# A minibinder against a GntR family regulator

A leucine near the start of one target helix is the most distinctive residue of this site, with side chains from the first two helices of a 63-residue minibinder gathered around it. The target is a regulatory GntR family protein from Comamonadaceae, possibly a single domain of it. All structures and binding outcomes here are computed predictions, and none comes from an experiment.

Target sequence: MSDFFYRCAPEPCAPTTAPNLQPRALYEALADRVRERILAHELRPGEPISETALMHEYGVSRTPVRETLKLLHHEGLLTARPRRGMSVRILGTQEREEAMRLHRLLQTHASAHGVAFGAQPCQSLLGRILGMTELHLRLAYGPAFEGMLQKAQGQQGR

Starting binder: EEEEEKEKSKFMKKLIESEGSVSELDKELKKALEKEIKKGVMKNFFAMRRFALKFIEKYEKKQ

The predicted pose of the binder on its target:
Amino acid sequence: MSDFFYRCAPEPCAPTTAPNLQPRALYEALADRVRERILAHELRPGEPISETALMHEYGVSRTPVRETLKLLHHEGLLTARPRRGMSVRILGTQEREEAMRLHRLLQTHASAHGVAFGAQPCQSLLGRILGMTELHLRLAYGPAFEGMLQKAQGQQGR
Amino acid sequence: EEEEEKEKSKFMKKLIESEGSVSELDKELKKALEKEIKKGVMKNFFAMRRFALKFIEKYEKKQ
Repeated sequence: MSDFFYRCAPEPCAPTTAPNLQPRALYEALADRVRERILAHELRPGEPISETALMHEYGVSRTPVRETLKLLHHEGLLTARPRRGMSVRILGTQEREEAMRLHRLLQTHASAHGVAFGAQPCQSLLGRILGMTELHLRLAYGPAFEGMLQKAQGQQGR
Repeated sequence: EEEEEKEKSKFMKKLIESEGSVSELDKELKKALEKEIKKGVMKNFFAMRRFALKFIEKYEKKQ
């Protein structure tokens, strides 16, 4: 799983080391689990996210659930709907095409300069952008993403 | 309102706090993104990705 913000911070996977004495690790752990469900299409594109269901399922209060949803929203996995809370984001055709184009451009750039963005996750800006782009492609295609990646790699080699 | 803008700024700043550059394009894009974030027009990652895509396409034409 490419959790690039969590794993790509300049310090080893910790963007801030304890700024508020709050249980930041709890909402981050919850975010990891919900993200996995989103990428597996267990929570499907367009599906509304119930704060109460998450509180019950994971045995946590509303505060870490809300922080989790804010994080996933910033990552582009959720979208806010007026008066309806959050739901799993649906990437439109243009957004999918732009993500695939950017993916190809970054891989071509890496080949031309002898770098491998994926060898060390998220150390450079381009590497972080690639990681987020792949996250959104996984959101859009779910379990079929590996097939899309194999096709894209064949085209990249040119 | 001010808390929302502070949260967006923190998120965007973390994204561009990358260490090391893999190429001149990496450096140039970082400078361009920092400028756009300072203007307050970069609202989320999708806006950043669209900007990056257009920037890279333009950069590749110069090559």

That leucine is the target's Leu125, and the binder's Ile16, Ser18, Leu29, Lys30 and Leu33 all lie against it. The binder's third helix runs along the target's Glu98, Arg101, Leu102 and Leu105, and also meets Met132 and His136.

Each candidate is compared with the parent sequence, the best design up to that point. Changes are always in the binder. Residue numbers above 63 always belong to the target, and lower ones belong to the binder unless marked otherwise.

## Helices 2 and 3 along the target

Lys30→Met + Glu57→Gln underperforms the starting design in silico by a wide margin. In helix 2, Met30 still rests on Leu125 as the lysine does. In helix 3, Glu57 forms a salt bridge with Arg101 and lies against Leu105, whereas the neutral Gln57 hardly reaches either. The binder shifts, and helix 1 loses its backbone hydrogen bonds to Arg128. The missing charge pair is a plausible cause, but the two changes cannot be separated.

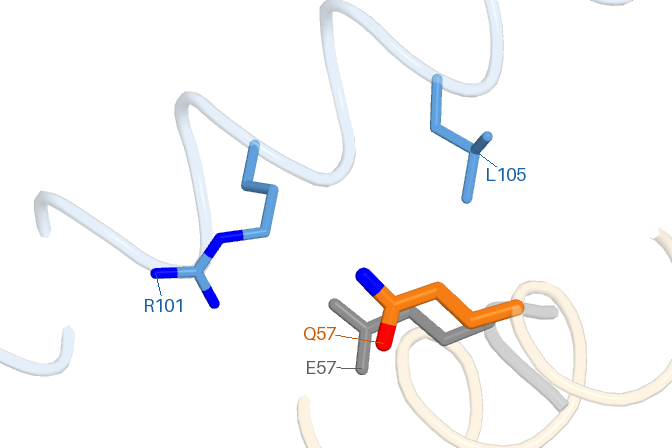
Glu57→Gln near Arg101 and Leu105, with the old side chain in gray, the new one in orange and target residues in blue. The close-ups each come from a single predicted structure, whose polar contacts are dashed; the description keeps to bonds found in a majority of the models.

With Asp26→Met + Leu53→Glu, the design comes out behind in the prediction. Asp26 hydrogen bonds to the backbone of Leu126; methionine cannot replace that bond and settles against Leu106 and His109. Leu53 lies on Glu98, Arg101 and Leu102. Glutamate there gains a hydrogen bond to the Ala99 backbone but brings its negative charge close to Glu98. Either the lost polar anchor or the repulsion could explain why the binder moves and again gives up its backbone bonds to Arg128.

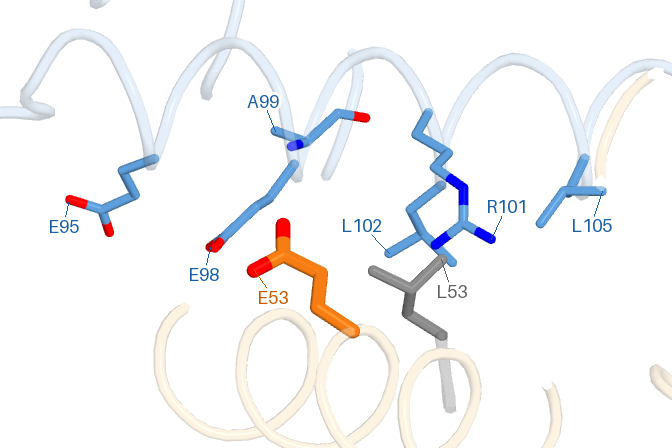
Leu53→Glu among the target's Glu98, Arg101, Leu102 and Leu105.

## Helix 1 near Arg128, and positions on helix 2

Leu15→Phe outperforms the parent sequence in silico. Leu15, in helix 1, touches the target's Phe5 and makes a backbone hydrogen bond to Arg128. Phenylalanine keeps the bond and lays its ring against Arg128, Ile129 and Met132. An arginine's long stem and its greasy neighbours offer a broad surface, which the flat ring probably covers better than leucine can. This candidate becomes the parent sequence.

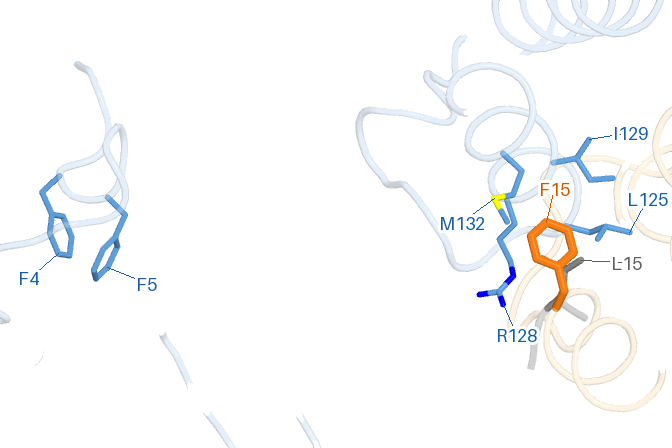
Leu15→Phe with the target's Phe5, Leu125, Arg128, Ile129 and Met132.

Glu36→Ala comes out behind the new parent sequence in the prediction. Neither residue at this helix 2 position has a lasting contact with the target. Elsewhere, Met48 gains Met132 while Phe45 loses His136 and Ser23 loses His113. These scattered differences do not clearly explain the result.

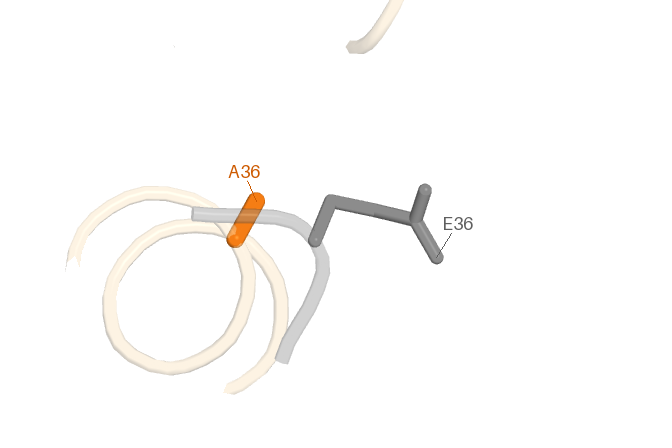
Glu36→Ala, with no target residue close enough to be drawn.

Lys14→Arg also underperforms in silico. Lys14, in helix 1, has a backbone hydrogen bond with Arg128, but Arg14 only grazes that residue. Asp26 also loses a bond to the Leu125 backbone. Since the charge is unchanged, the bulkier arginine may be unsettling the helix's position.

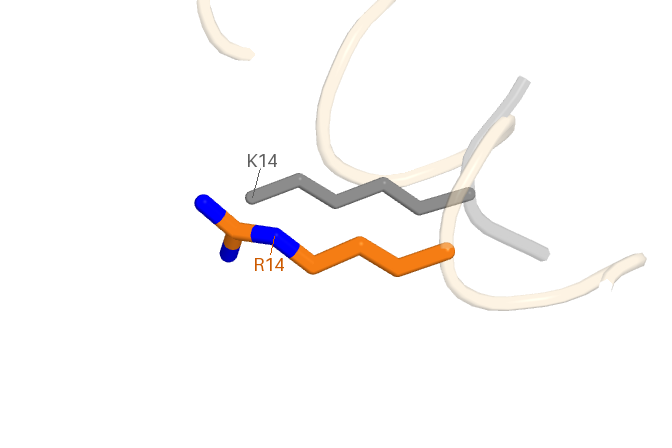
Lys14→Arg, with no target residue near enough to appear.

For Asp26→Glu, the prediction puts the candidate behind. In the parent sequence, Asp26 hydrogen bonds to the backbones of both Leu125 and Leu126. Glutamate, one carbon longer, keeps only the Leu125 bond, and Val22 comes away from Leu126. Backbone NH groups at the start of a helix are good partners for a carboxylate, and aspartate appears to have the reach that suits them.

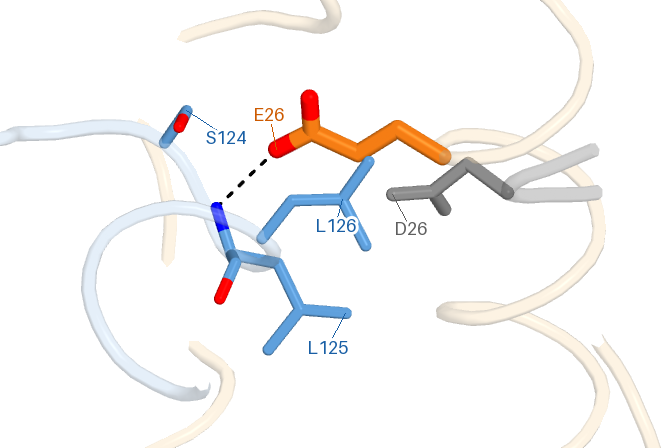
Asp26→Glu beside the target's Ser124, Leu125 and Leu126.

## Helix 3 and the loop after helix 1

Arg50→Lys + Ile56→Leu, both in helix 3, underperforms in silico. Lys50 preserves the salt bridge to Glu98 but lacks arginine's packing against that residue. Leu56 reaches Leu106, which Ile56 only brushes. Farther off, Ser18 loses Leu125 and Ser23 loses His113. Both changes are conservative, and the cost cannot be assigned to either.

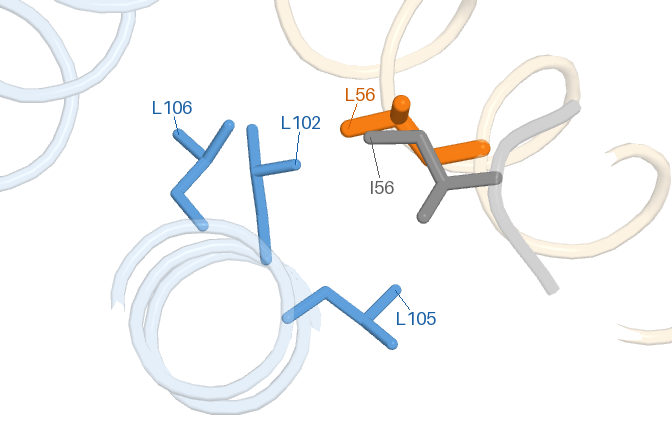
Ile56→Leu facing the target's Leu102, Leu105 and Leu106.

Glu19→Leu + Phe45→His comes out behind in the prediction. In the loop, Glu19 scarcely meets Gln123, while Leu19 spreads over Gln123, Ser124, Leu125 and Arg128. In helix 3, Phe45 lies on Met132 and His136; the more polar histidine keeps Met132 but trades His136 for Glu75. Phe15 also loses Ile129, Met132 and its bond to Arg128. The new loop contacts may come at the expense of more useful ones nearby.

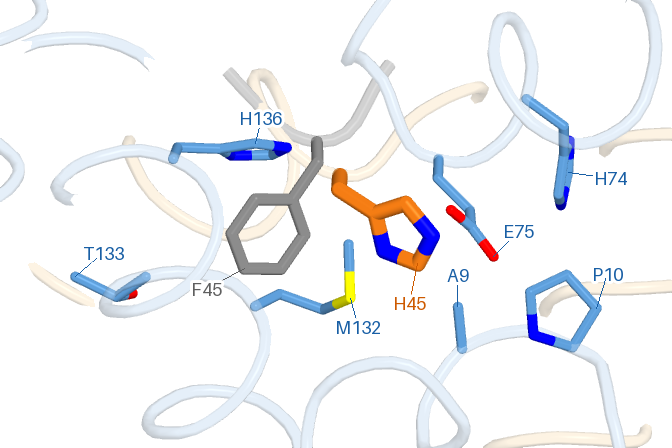
Phe45→His with the target's His74, Glu75, Met132 and His136.

## The face of helix 2 against Leu125

Leu33→Phe underperforms the parent sequence in silico. Leu33 rests on Leu125, and the ring keeps that contact while extending to Ile129. Helix 3 gains some packing too, although Phe46 loses Glu95. The contacts offer no clear reason for the loss, but they show that touching more of the target does not guarantee better predicted binding.

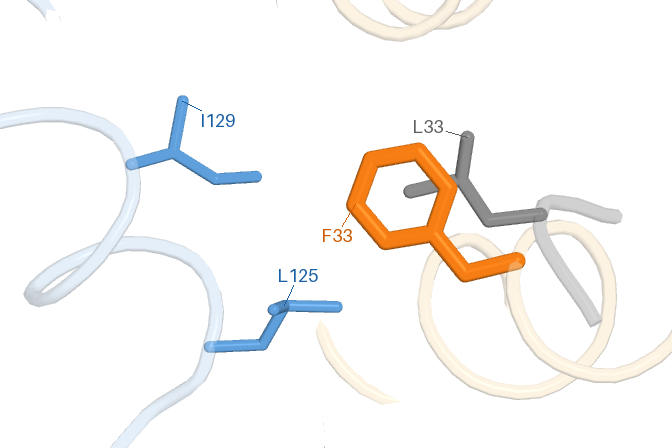
Leu33→Phe next to the target's Leu125 and Ile129.

One helical turn away, Leu29→Phe likewise comes out behind in the prediction. Leucine here touches Leu125, and phenylalanine adds Leu126 and Ile129. However, Val22 loses Leu126, and Ser23 loses both its hydrogen bond to His109 and its contact with His113. The larger side chain may be prying the neighbouring loop off the target.

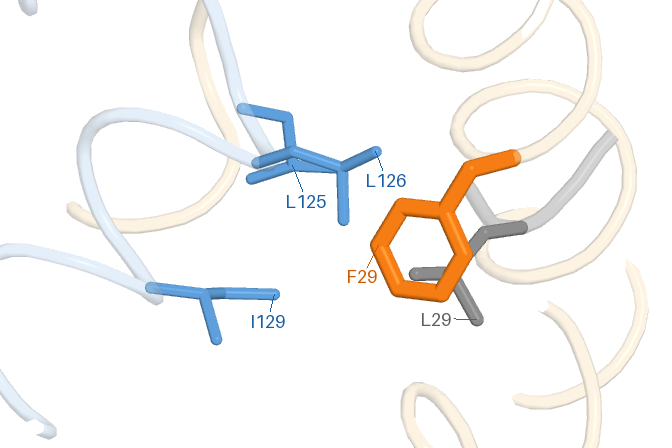
Leu29→Phe against the target's Leu125, Leu126 and Ile129.

## Around Met132 and Leu125

Phe15→Glu underperforms in silico. The backbone hydrogen bond to Arg128 survives, but the packing on Arg128, Ile129 and Met132 disappears. Although an acid might seem a natural partner for arginine, no salt bridge forms. This supports the inference that position 15 contributes mainly by covering nonpolar surface.

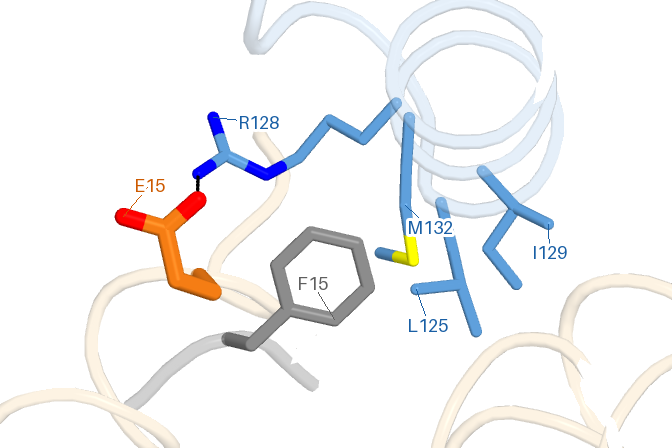
Phe15→Glu near the target's Leu125, Arg128, Ile129 and Met132.

The pair Phe15→Asp + Phe45→Leu comes out behind in the prediction. Asp15 abandons the ring's contacts and hydrogen bonds to His74 instead. Leu45 keeps Met132, loses His136 and moves against His74 and Glu75, with a backbone hydrogen bond to His74. The new bonds apparently fail to make up for the aromatic packing, though each change's share is unknown.

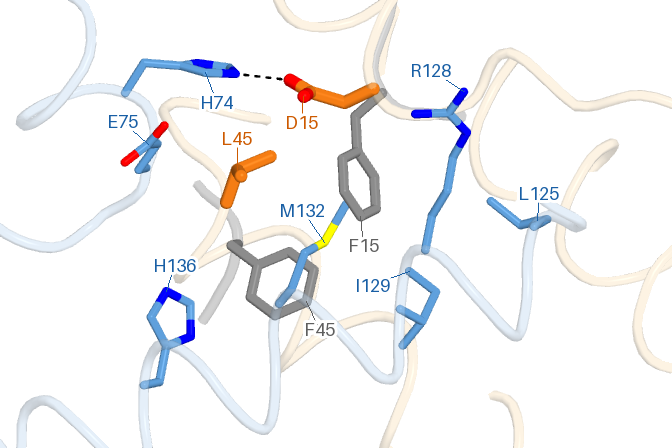
Phe45→Leu and Phe15→Asp with the target's His74, Glu75, Arg128, Ile129, Met132 and His136.

Lys30→Val + Leu33→His falls far behind the parent sequence in the prediction. Val30 stays on Leu125, but His33 leaves it and barely grazes the target's Ser2. The binder shifts, Phe11 loses His74, and Phe15 loses its hold on Arg128. A polar ring is probably a poor cover for Leu125. Valine is also weak at forming helices, and the earlier large loss involved replacing Lys30 too, so either change may matter.

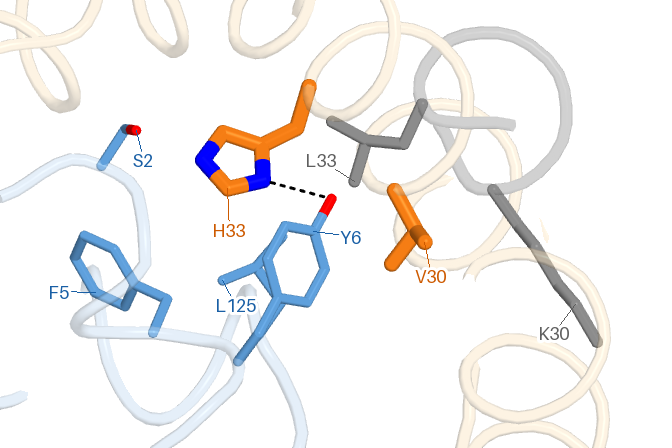
Leu33→His and Lys30→Val, with the old binder laid onto the new pose, near the target's Ser2, Phe5, Tyr6 and Leu125.

Phe15→His + Leu53→Phe underperforms in silico. His15 makes only glancing contact with Arg128 and Met132, so a smaller, polar ring does not reproduce phenylalanine's packing. Phe53 retains the leucine's partners, Glu98, Arg101 and Leu102, and adds Leu105. The loss fits the other polar replacements at position 15, leaving the effect of Phe53 alone uncertain.

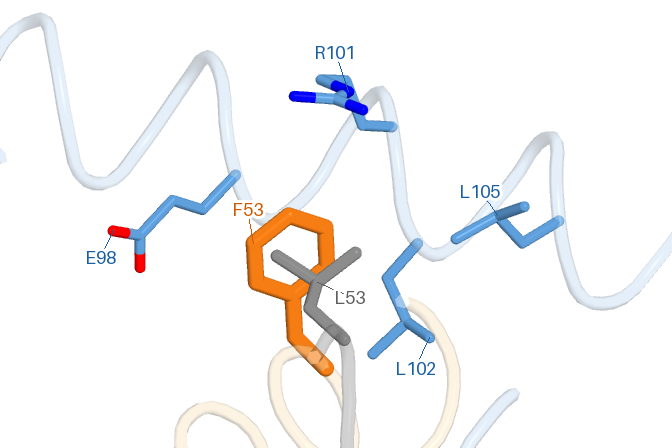
Leu53→Phe along the target's Glu98, Arg101, Leu102 and Leu105.

## Contacts with His109

Ser23→His comes out behind in the prediction. This loop serine hydrogen bonds to His109 and sits against His113, while histidine hardly engages either. Glu60 picks up a bond to His109, but Ser18 loses Leu125 and Val22 loses Leu126. A small hydroxyl side chain seems to let the loop lie closer to the target.

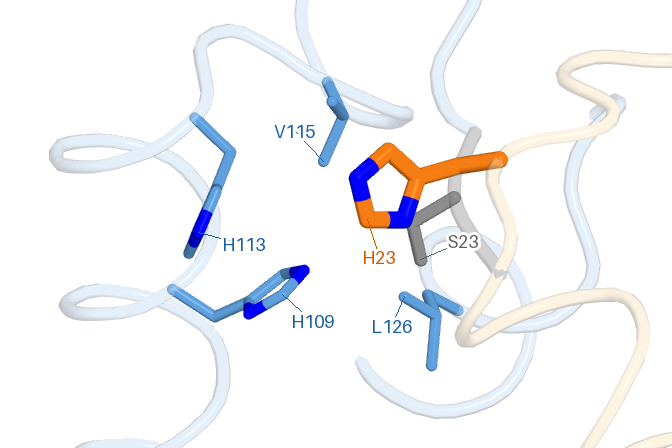
Ser23→His near the target's His109, His113, Val115 and Leu126.

In silico, Leu25→Ile + Phe45→His underperforms the parent sequence. Leu25, in helix 2, spans His109 and Leu126, whereas isoleucine reaches only His109. His45 keeps Met132 and His136 this time and adds Glu75. The loop loosens, losing contacts from Ser18 and Val22 along with the Ser23 hydrogen bond. Isoleucine's branching close to the backbone could be responsible, but His45 cannot be excluded.

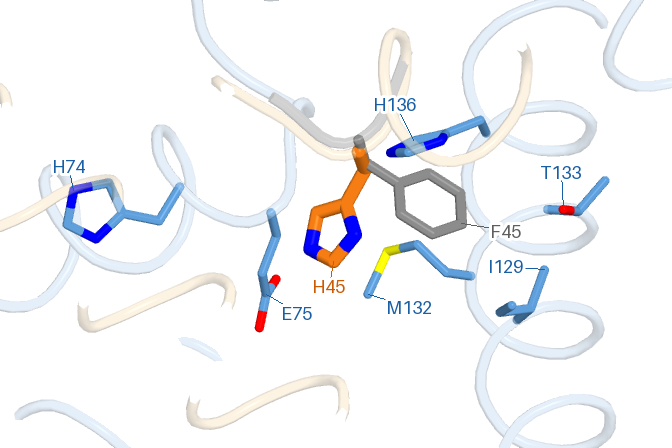
Phe45→His among the target's His74, Glu75, Ile129, Met132 and His136.

## The loop at Gln123 and the start of helix 3

Ser18→Thr + Gly20→Glu comes out about level in the prediction. Ser18 touches Ser124 and Leu125, and threonine, with its extra methyl group, also reaches Gln123 and Arg128. Gly20 barely meets Ser124, while Glu20 lies against Gln123 and forms a backbone hydrogen bond with it. Losses of Ser23 on His113 and Phe45 on His136 may offset these gains. The parent sequence stays as it is.

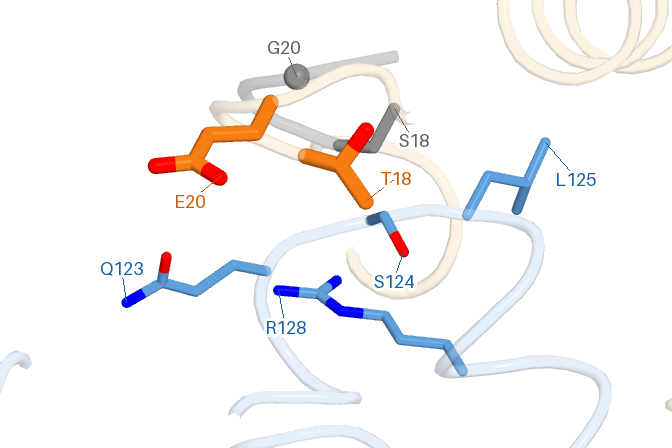
Ser18→Thr and Gly20→Glu beside the target's Gln123, Ser124, Leu125 and Arg128.

Ser18→Thr + Phe46→Pro outperforms the parent sequence in silico. Thr18 again extends the serine's reach to Gln123 and Arg128. Pro46 keeps the phenylalanine's contacts with Gly76, Arg89 and His136 and gives up Leu91 and Glu95. Next to it, Asn44 now touches His74 and Phe45 makes a backbone hydrogen bond with that residue, while Phe15 gains Leu125. Proline is often well tolerated in a helix's first turn, and its compact ring may let helix 3 sit closer. Neither change is tested alone, so the credit belongs to the pair, and both are kept.

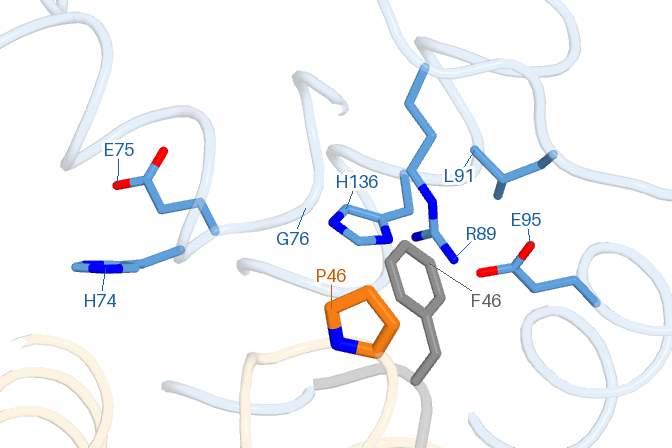
Phe46→Pro with the target's His74, Gly76, Arg89, Leu91, Glu95 and His136.

## The whole interface

The best design overall carries Leu15→Phe + Ser18→Thr + Phe46→Pro. It comes out far ahead of the starting binder in the prediction, and its interface is modelled with confidence.

Final binder: EEEEEKEKSKFMKKFIETEGSVSELDKELKKALEKEIKKGVMKNFPAMRRFALKFIEKYEKKQ

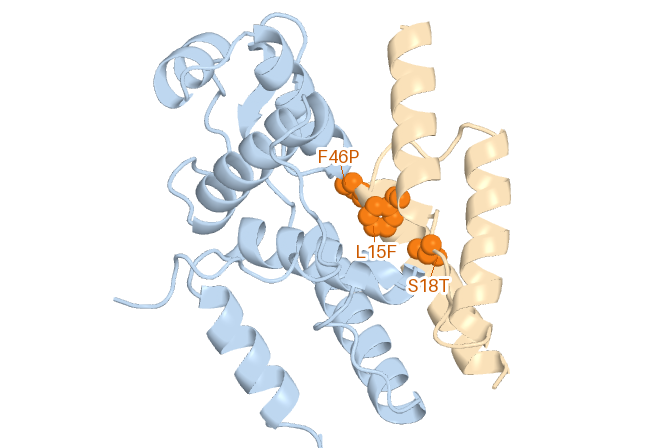
The whole final complex, with the target in pale blue, the binder in pale orange and the side chains that differ from the start as orange spheres.

## What the predictions favor for this target

The predictions favor a close-fitting nonpolar cover around Leu125 and Leu126, provided here by the binder's Ile16, Val22, Leu25, Leu29, Leu33 and the stem of Lys30. Position 15 does best with phenylalanine, lying across Arg128, Ile129 and Met132. Short polar side chains suit the edges: aspartate at 26 for the Leu125 and Leu126 backbone, and serine at 23 for His109.

Along helix 3, the best design keeps Phe45 on Met132 and His136, Leu53 on Leu102, and salt bridges from Arg49 to Glu95, Arg50 to Glu98 and Glu57 to Arg101. Evidence for these positions comes only from paired changes or from the modelled structure. Threonine at 18 and proline at 46 are favored as a combination.

The predictions argue against acidic or polar residues at 15, phenylalanine at 29 or 33, and larger side chains at 14, 23 or 26. Paired changes also suggest caution with an acid at 53 beside Glu98, histidine at 33 or 45, and replacing Lys30 or Glu57. Added contacts are not expected to help when they displace the loop or pull helix 1 away from Arg128.